Interviewer: The target is a glutaredoxin domain-containing protein from Heyndrickxia oleronia: MKITVYSSDTCPHCVSLKKWLKNNQIDYIEKNVKKAKFAEELQNKGIKVIPYMTIEDENTKEVDSFVGFNPKILAERLL

The starting binder is an antibody Fv: VH: QVQLVQSGAEVKKPGSSVKVSCKASGYTFTDYVIHWVRQAPGQGLEWMGWIIPIDGDTQYNEKFKGRVTITADKSTSTAYMELSSLRSEDTAVYYCARDNFFLDYWGQGTTVTVSS VL: DIQMTQSPSSLSASVGDRVTITCKASQNVGSFLAWYQQKPGKAPKSLISSADNLFSGVPSRFSGSGSGTDFTLTISSLQPEDFATYFCQQSIFESLTFGQGTKVEIK

Co-folded model of the target and the binder:
Amino acid sequence: MKITVYSSDTCPHCVSLKKWLKNNQIDYIEKNVKKAKFAEELQNKGIKVIPYMTIEDENTKEVDSFVGFNPKILAERLL
Amino acid sequence: QVQLVQSGAEVKKPGSSVKVSCKASGYTFTDYVIHWVRQAPGQGLEWMGWIIPIDGDTQYNEKFKGRVTITADKSTSTAYMELSSLRSEDTAVYYCARDNFFLDYWGQGTTVTVSS
Amino acid sequence: DIQMTQSPSSLSASVGDRVTITCKASQNVGSFLAWYQQKPGKAPKSLISSADNLFSGVPSRFSGSGSGTDFTLTISSLQPEDFATYFCQQSIFESLTFGQGTKVEIK
């Protein structure tokens, strides 16, 4: 399972999501949108809100995506 | 219905501190982030920082770091912003605003005047 | 810090005019840009999020466009209640920054 989070340092929802993942010992790749290439990736995907999180099954390559921070939904999916 | 009601206007001397309150109602206070934004007379809006009320985590605009403290009291659904070592250029209207991916609801503003 | 520059800083217009306000970011902010309206003595009011997403209850004469560094707020047919100051804001970088504002006055 590969988890990627598009975030910024000033977005409080991003801070909450990253803290929740860390507290539950869930590894993830951060794509911080202060780097223009990551902001461009979101623009190309039509994603207009952060945090934006993807969960990829490494075997099937199926991808789930989540916008914002919903700890109940994340707990059901990841815990 | 969502409301953010702020404390009244204040007149302060240079070097003193001010603490502005922002009482939230009509929603679950701990579910939403609160920002503080100020506006000097005739000027634009300047972001000061935010607080996540459920755990008290904060982030501040570097310009105000060391002088600003943002807190929240979950039992009263109230956020506070304290600005210390006041200067005349701190004269402004101070707003709290709720974060729902943008600043969707704003308090009425608190005028703080710093004069000798 | 990212600097947000609005143009013009003020304009005079008549009821019914098409009004265009621009906002330029000093670096790419994607689509993470909001617009606010503020009347004298009042708190700002949300108009647009994510460059082009109208906030609920905002009249359809308001629209936003752009991405990256160049953004536009358009009022298609100016109404008396639209005389106000308009601010853009980016929320993607370390410090949230607002444009300096554009004052729209009645001619």
């Amino acid at each position: 399972m590969k988890i990627t989070v598009y975030s910024s340092d000033t977005c409080p929802h991003c801070v909450s999501l990253k803290k929740w993942l860390k507290n539950n010992q869930i590894d993830y790749i951060e794509k911080n949108v202060k780097k223009a290439k990551f902001a461009e990736e979101l623009q190309n995907k039509g994603i207009k809100v952060i945090p934006y999180m993807t969960i990829e099954d490494e075997n099937t390559k199926e991808v789930d995506s989540f916008v914002g921070f919903n700890p109940k939904i994340l707990a059901e999916r990841l815990l | 219905q969502v409301q953010l009601v702020q404390s009244g206007a204040e007149v302060k001397k240079p070097g003193s501190s001010v603490k502005v309150s922002c009482k939230a109602s009509g929603y679950t206070f701990t579910d939403y982030v609160i920002h503080w934004v100020r506006q000097a007379p005739g000027q634009g809006l300047e972001w000061m920082g935010w607080i996540i009320p459920i755990d008290g985590d904060t982030q501040y605009n570097e310009k105000f770091k060391g002088r600003v403290t943002i807190t929240a009291d979950k039992s009263t659904s109230t956020a506070y912003m304290e600005l210390s070592s006041l200067r005349s250029e701190d004269t402004a209207v101070y707003y709290c605003a709720r974060d729902n991916f943008f600043l969707d609801y704003w308090g009425q503003g608190t005028t703080v005047t710093v004069s000798s | 810090d990212i600097q947000m520059t609005q143009s013009p800083s003020s304009l005079s217009a008549s009821v019914g005019d098409r009004v265009t306000i621009t906002c330029k970011a000093s670096q790419n902010v994607g689509s993470f840009l909001a617009w606010y309206q503020q009347k004298p003595g009042k708190a700002p009011k949300s108009l647009i999020s994510s460059a082009d997403n109208l906030f609920s209850g905002v009249p359809s004469r308001f629209s936003g466009s752009g991405s990256g560094t160049d953004f536009t707020l358009t009022i298609s047919s100016l109404q008396p209640e639209d005389f106000a100051t308009y601010f853009c804001q980016q929320s993607i970088f370390e410090s949230l920054t607002f444009g300096q504002g554009t004052k729209v006055e009645i001619k």

Where do they meet?

Designer: At target loops and helices around Thr10 to Lys19, Val33 to Ile50, and Gly68. Numbering is sequential along each chain; antibody residues are labelled heavy or light, and the rest are the target's. All structures and outcomes here are model predictions, plausible but unmeasured.

Interviewer: Is a mutant with heavy Gln59Arg, heavy Phe101Val and light Asn28Asp helpful or harmful?

Designer: Very harmful, by prediction, with no reliable placement on the target. Heavy Phe101 in CDR-H3 rests against His13, Val49 and Gly68, while the other two only graze the surface. Losing the ring is my suspect, though nothing isolates it.

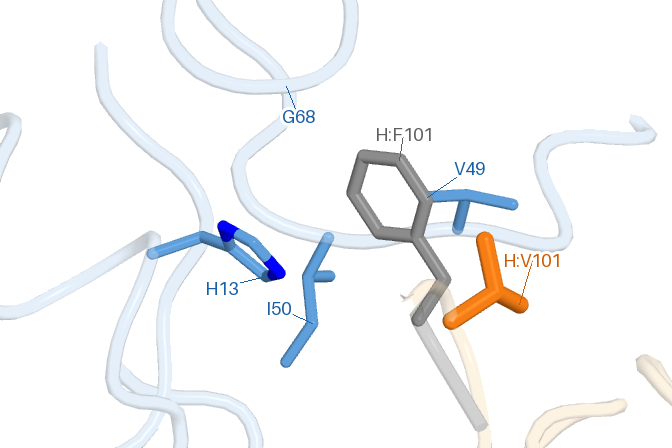
Heavy Phe101Val overlaid on the baseline pose near His13, Val49 and Gly68, with the old side chain gray, the new orange and target residues blue. The close-ups each come from a single predicted structure, whose polar contacts are dashed; the text counts only contacts that most of the models share.

Interviewer: Would light Phe32Tyr with light Asp52Glu mature affinity?

Designer: No, predicted affinity erodes, and the pose becomes uncertain. Light Phe32 in CDR-L1 nestles against Leu42, Lys48, Val49 and Ile50, a largely greasy patch that may dislike a hydroxyl. Lengthening light Asp52 could also strain its salt bridge to Lys48.

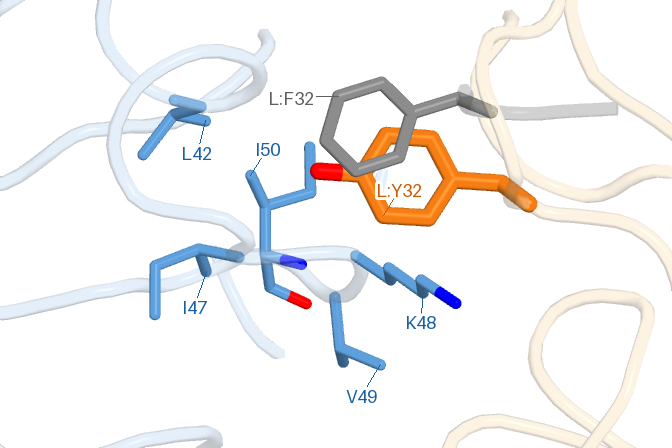
Light Phe32Tyr beside Leu42, Lys48, Val49 and Ile50.

Interviewer: What's the verdict on heavy Phe101Ser, light Ser50Asp and light Ser91Gln?

Designer: Unfavorable: much weaker predicted binding, without a dependable pose. The heavy-chain ring goes again, as does light Ser50's hydrogen bond from CDR-L2 to the Lys48 backbone. Light Ser91 only brushes Ser8 and Thr10.

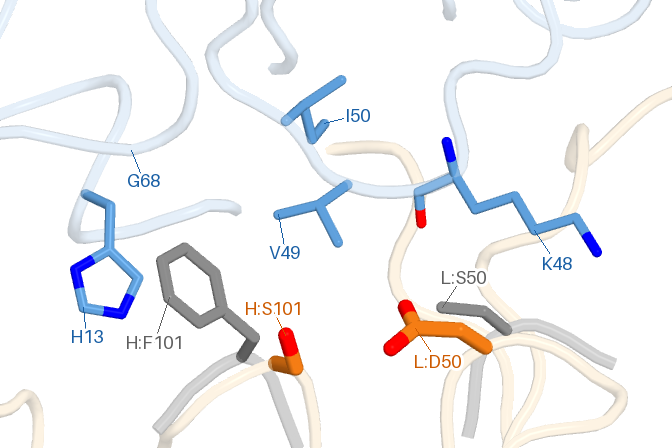
Heavy Phe101Ser and light Ser50Asp overlaid on the baseline pose near His13, Lys48 and Val49.

Interviewer: With heavy Asp99Ile and light Ser50Tyr, is the complex more or less stable?

Designer: Far less stable in the model, which finds no convincing arrangement. Isoleucine cannot reproduce heavy Asp99's hydrogen bond to His13, and tyrosine may crowd Lys48. Either could be responsible.

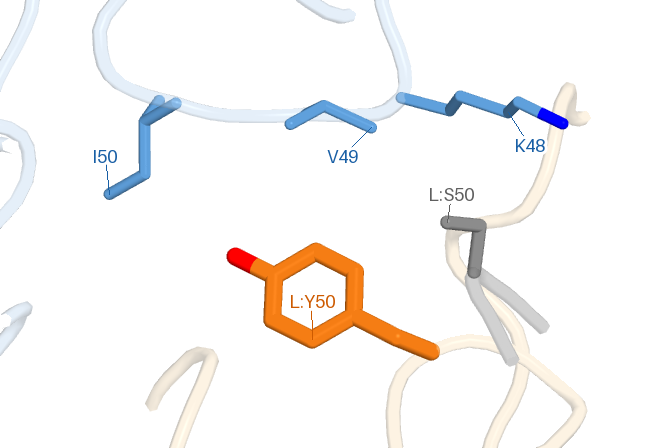
Light Ser50Tyr near Lys48, Val49 and Ile50.

Interviewer: Does heavy Phe101Tyr help or harm?

Designer: It helps greatly, by prediction, and becomes the baseline. The ring keeps its contacts with His13, Val49 and Gly68 and gains a hydrogen bond to the Phe69 backbone. Heavy Asp99 also settles against His13. The hydroxyl probably adds an anchor without sacrificing fit.

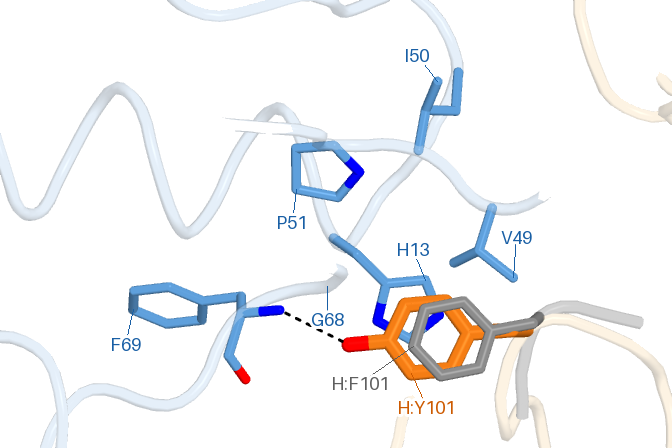
Heavy Phe101Tyr among His13, Val49, Gly68 and Phe69.

Interviewer: Are heavy Ile52Leu and heavy Asp57Pro affinity-maturing together?

Designer: No, predicted affinity drops steeply, leaving no trustworthy pose. In CDR-H2, heavy Ile52 covers Pro12 and Val15, and heavy Asp57 pairs with Lys19. Leucine changes the packing shape, while proline removes the charge and may distort the loop.

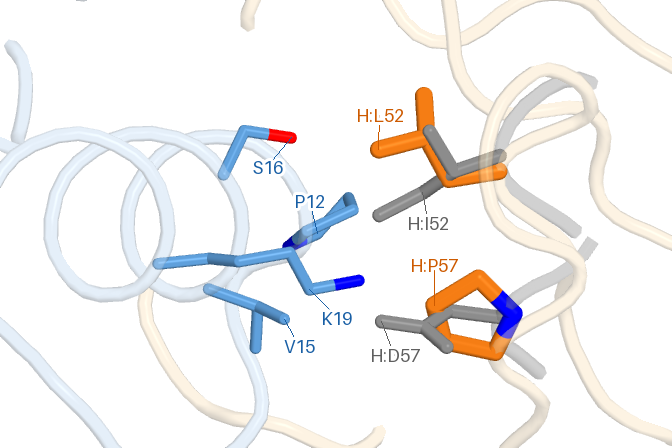
Heavy Ile52Leu and Asp57Pro overlaid on the baseline pose near Pro12, Val15 and Lys19.

Interviewer: And the verdict on heavy Phe102Tyr?

Designer: Indifferent: no real change in predicted binding. Neither ring at this CDR-H3 position makes a lasting target contact, so the baseline stays.

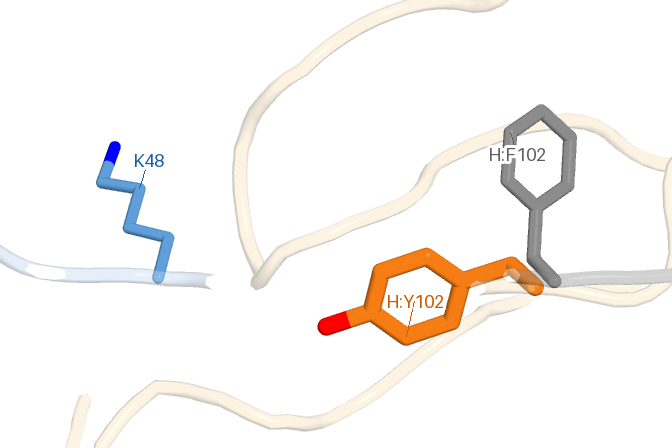
Heavy Phe102Tyr near Lys48.

Interviewer: How would heavy Ile54Tyr affect stability?

Designer: The modelled complex is about equally stable. Neither side chain at this CDR-H2 position engages the target. Light Asn28 gains a bond to Gln43 and light Ser31 meets Lys48, without evident benefit, so it isn't kept.

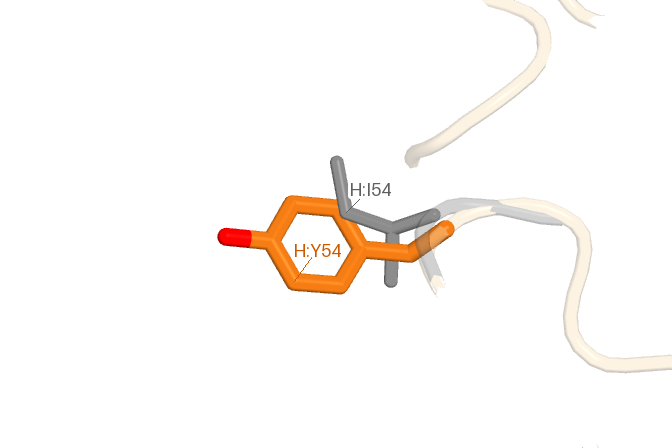
Heavy Ile54Tyr, with no target residue close enough to draw.

Interviewer: Are heavy Asp55Tyr, light Asp52Leu and light Glu94Met helpful or harmful?

Designer: Harmful, in the prediction. Heavy Tyr55 lies against Ser16 and Lys19, and light Met94 bonds to Thr10 through its backbone. But the aspartates' salt bridges to Lys19 and Lys48 vanish, along with light Ser50's hydrogen bond. The new contacts apparently cannot repay those losses.

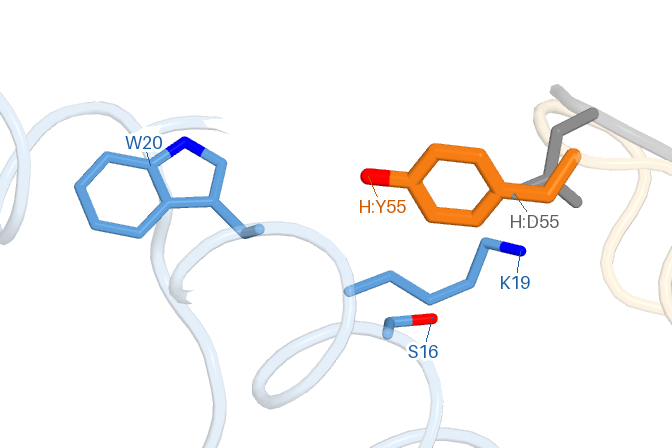
Heavy Asp55Tyr beside Ser16, Lys19 and Trp20.

Interviewer: Would heavy Trp50Val with light Asn28Leu mature affinity?

Designer: No, predicted affinity falls sharply, and the placement is unresolved. Heavy Trp50 in CDR-H2 covers Pro12 and Val15 while bonding to the Thr10 backbone; valine lacks both its reach and its donor. Light Asn28 merely skims Gln43, so I suspect the tryptophan's loss.

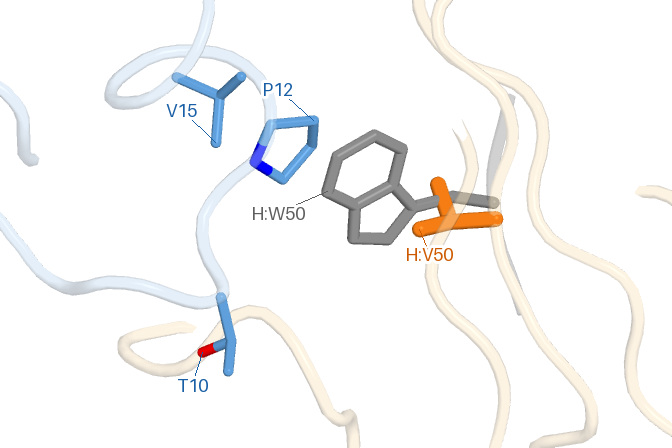
Heavy Trp50Val overlaid on the baseline pose near Thr10, Pro12 and Val15.

Interviewer: What's the verdict on light Ser50Asn, Ile92Val and Glu94Gln?

Designer: Unfavorable: weaker predicted binding. Light Asn50 still touches Lys48 but loses the backbone bond. In CDR-L3, light Val92 preserves contacts with Ser8 and Val33, while light Gln94 eases away from Thr10. Heavy Gln59 gains a bond to the Asp9 backbone, seemingly too little compensation.

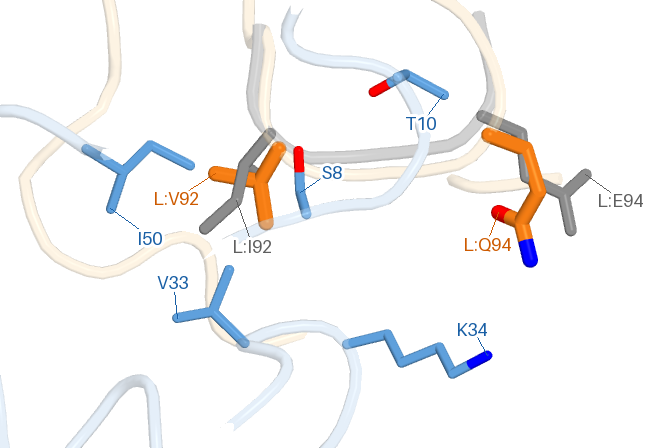
Light Ile92Val and Glu94Gln near Ser8, Thr10 and Val33.

Interviewer: Would heavy Tyr101Leu with light Glu94Gly make the complex more or less stable?

Designer: Much less stable, the model suggests, with no settled pose. Leucine offers neither a flat ring nor a hydroxyl for the Phe69 backbone. Glycine gives up side-chain contact with Thr10 and may loosen CDR-L3.

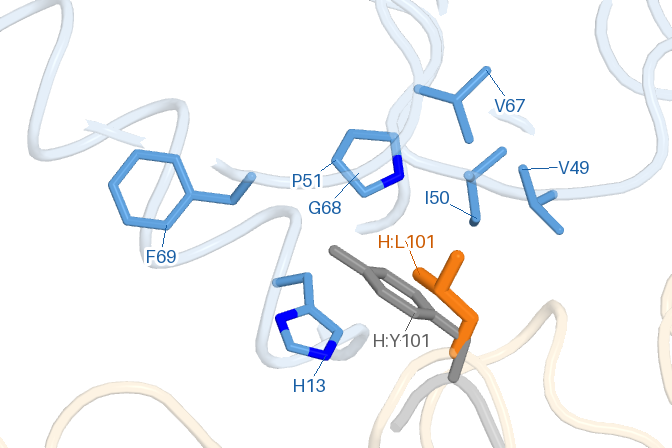
Heavy Tyr101Leu near His13, Val49, Gly68 and Phe69.

Interviewer: Is heavy Asp57Thr helpful or harmful?

Designer: Neither; it's predicted to be roughly neutral, and the baseline stands. A hydrogen bond replaces the salt bridge to Lys19, and the light chain picks up contacts with Gln43 and Lys48. The charge seems dispensable here, perhaps because heavy Asp55 also pairs with Lys19.

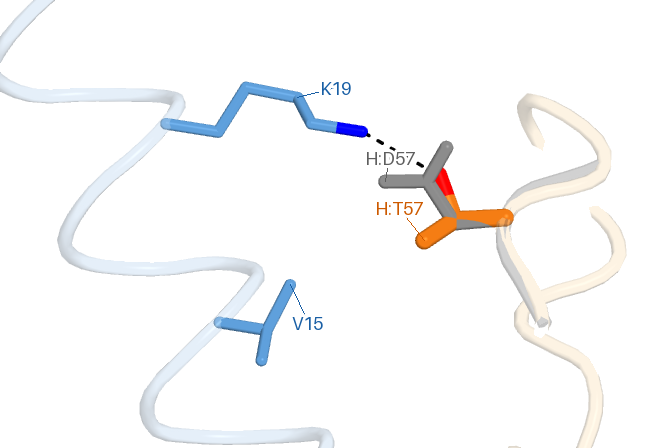
Heavy Asp57Thr beside Val15 and Lys19.

Interviewer: Do heavy Tyr101Glu and light Phe32Tyr mature affinity?

Designer: No, they erode predicted affinity badly, and no credible pose emerges. Glutamate puts a charge where a ring meets Val49 and Gly68, and tyrosine adds polarity near Leu42 and Ile50. Both aromatic anchors change, so the blame can't be divided.

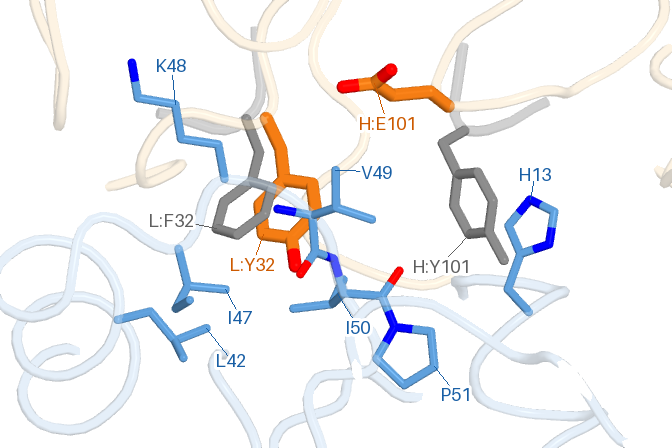
Light Phe32Tyr and heavy Tyr101Glu overlaid on the baseline pose near His13, Leu42, Val49 and Ile50.

Interviewer: Your verdict on light Phe32Trp?

Designer: Indifferent: predicted binding holds level, and we keep the baseline. Tryptophan covers the same patch and bonds to the Lys48 backbone, but light Ser50 loses its own bond there. It looks like an even trade, and suggests a larger ring can fit.

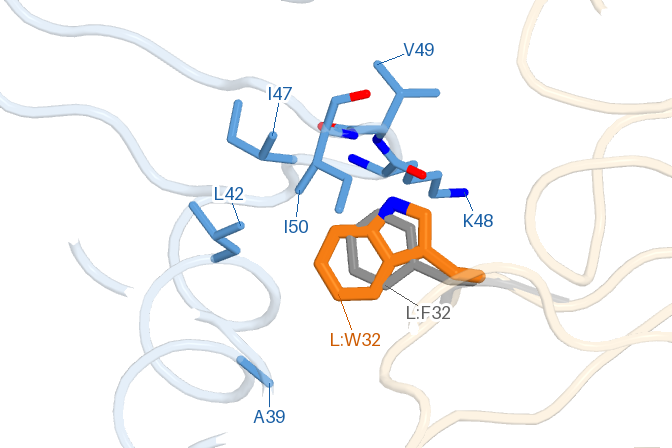
Light Phe32Trp against Leu42, Lys48, Val49 and Ile50.

Interviewer: How stable is the complex with heavy Ile54Tyr, light Ser91Val and light Glu94Lys?

Designer: More stable, as modelled, so all three enter the baseline. The first two make no persistent target contact, and light Lys94 only grazes Thr10, which the glutamate leaned on. Heavy Gln59 now bonds to Thr10 and the Asp9 backbone, and light Asn28 meets Ala36, though light Phe93 loses its backbone bond to Thr10.

Light Glu94 sits near Asp9 in the starting design, so reversing its charge may help. That's tentative: this position never changes alone, and the mutants with uncharged replacements lose ground.

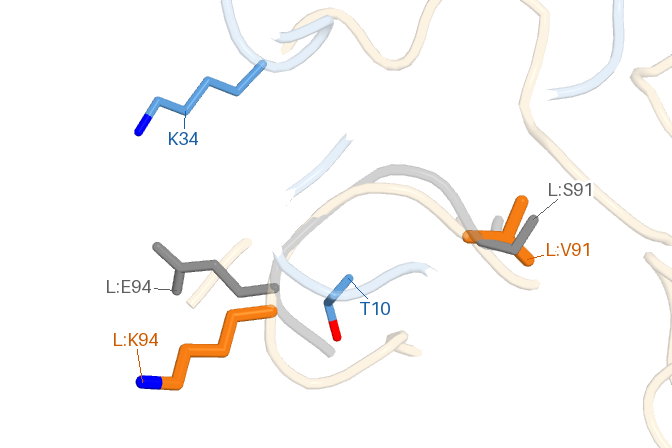
Light Glu94Lys and Ser91Val near Thr10 and Lys34.

Interviewer: Do heavy Asp57Thr and heavy Phe102Tyr together help or harm?

Designer: They help, by prediction, and both are kept. Heavy Thr57 again swaps the Lys19 salt bridge for a hydrogen bond, and heavy Tyr102 now bonds to the Lys48 backbone. Each is neutral alone on the earlier baseline, so the gain may depend on their pairing or on the intervening mutations.

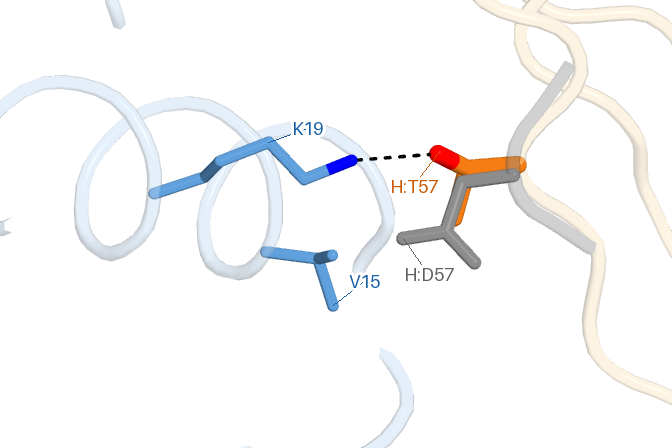
Heavy Asp57Thr near Val15 and Lys19.

Interviewer: Which design comes out best overall?

Designer: That one, with a confidently modelled interface and a predicted standing far above the start. It carries heavy Ile54Tyr, Asp57Thr, Phe101Tyr and Phe102Tyr, plus light Ser91Val and Glu94Lys.

Its sequence is: VH: QVQLVQSGAEVKKPGSSVKVSCKASGYTFTDYVIHWVRQAPGQGLEWMGWIIPYDGTTQYNEKFKGRVTITADKSTSTAYMELSSLRSEDTAVYYCARDNYYLDYWGQGTTVTVSS VL: DIQMTQSPSSLSASVGDRVTITCKASQNVGSFLAWYQQKPGKAPKSLISSADNLFSGVPSRFSGSGSGTDFTLTISSLQPEDFATYFCQQVIFKSLTFGQGTKVEIK

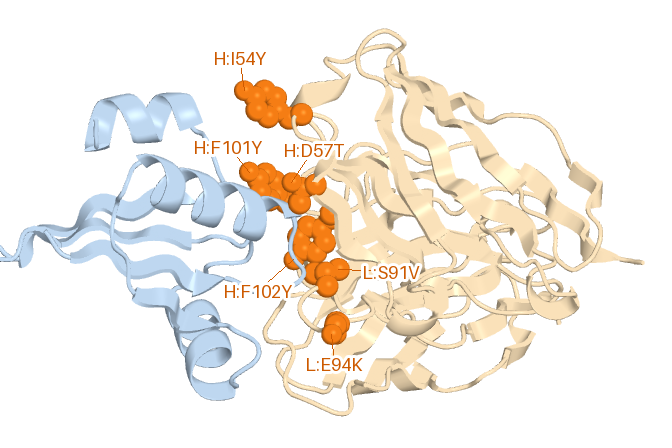
The final complex, with the target pale blue, the antibody pale orange and the changed side chains as orange spheres.

Interviewer: What does this target want from a binder?

Designer: The predictions favor aromatic anchors backed by hydrogen bonds to its backbone. The clearest is heavy Tyr101, lying against His13, Val49 and Gly68 while reaching Phe69. Keep heavy Trp50 and Ile52 over Pro12, and phenylalanine or tryptophan at light 32 against Leu42 and Ile50.

Around them, the model favors heavy Asp99 for His13, heavy Asp55 for Lys19, and light Asp52 and a small light Ser50 for Lys48. Heavy 57 needs a polar partner for Lys19, but no charge. Heavy Tyr102 and light Lys94 look useful in combination.

Avoid nonaromatic residues at heavy 50 and 101, tyrosine at light 32, larger residues at light 50, proline at heavy 57, and trading both lysines' salt bridges for hydrophobic side chains. Those warnings come from combined mutations, so each is less certain than the predicted benefit of heavy Tyr101.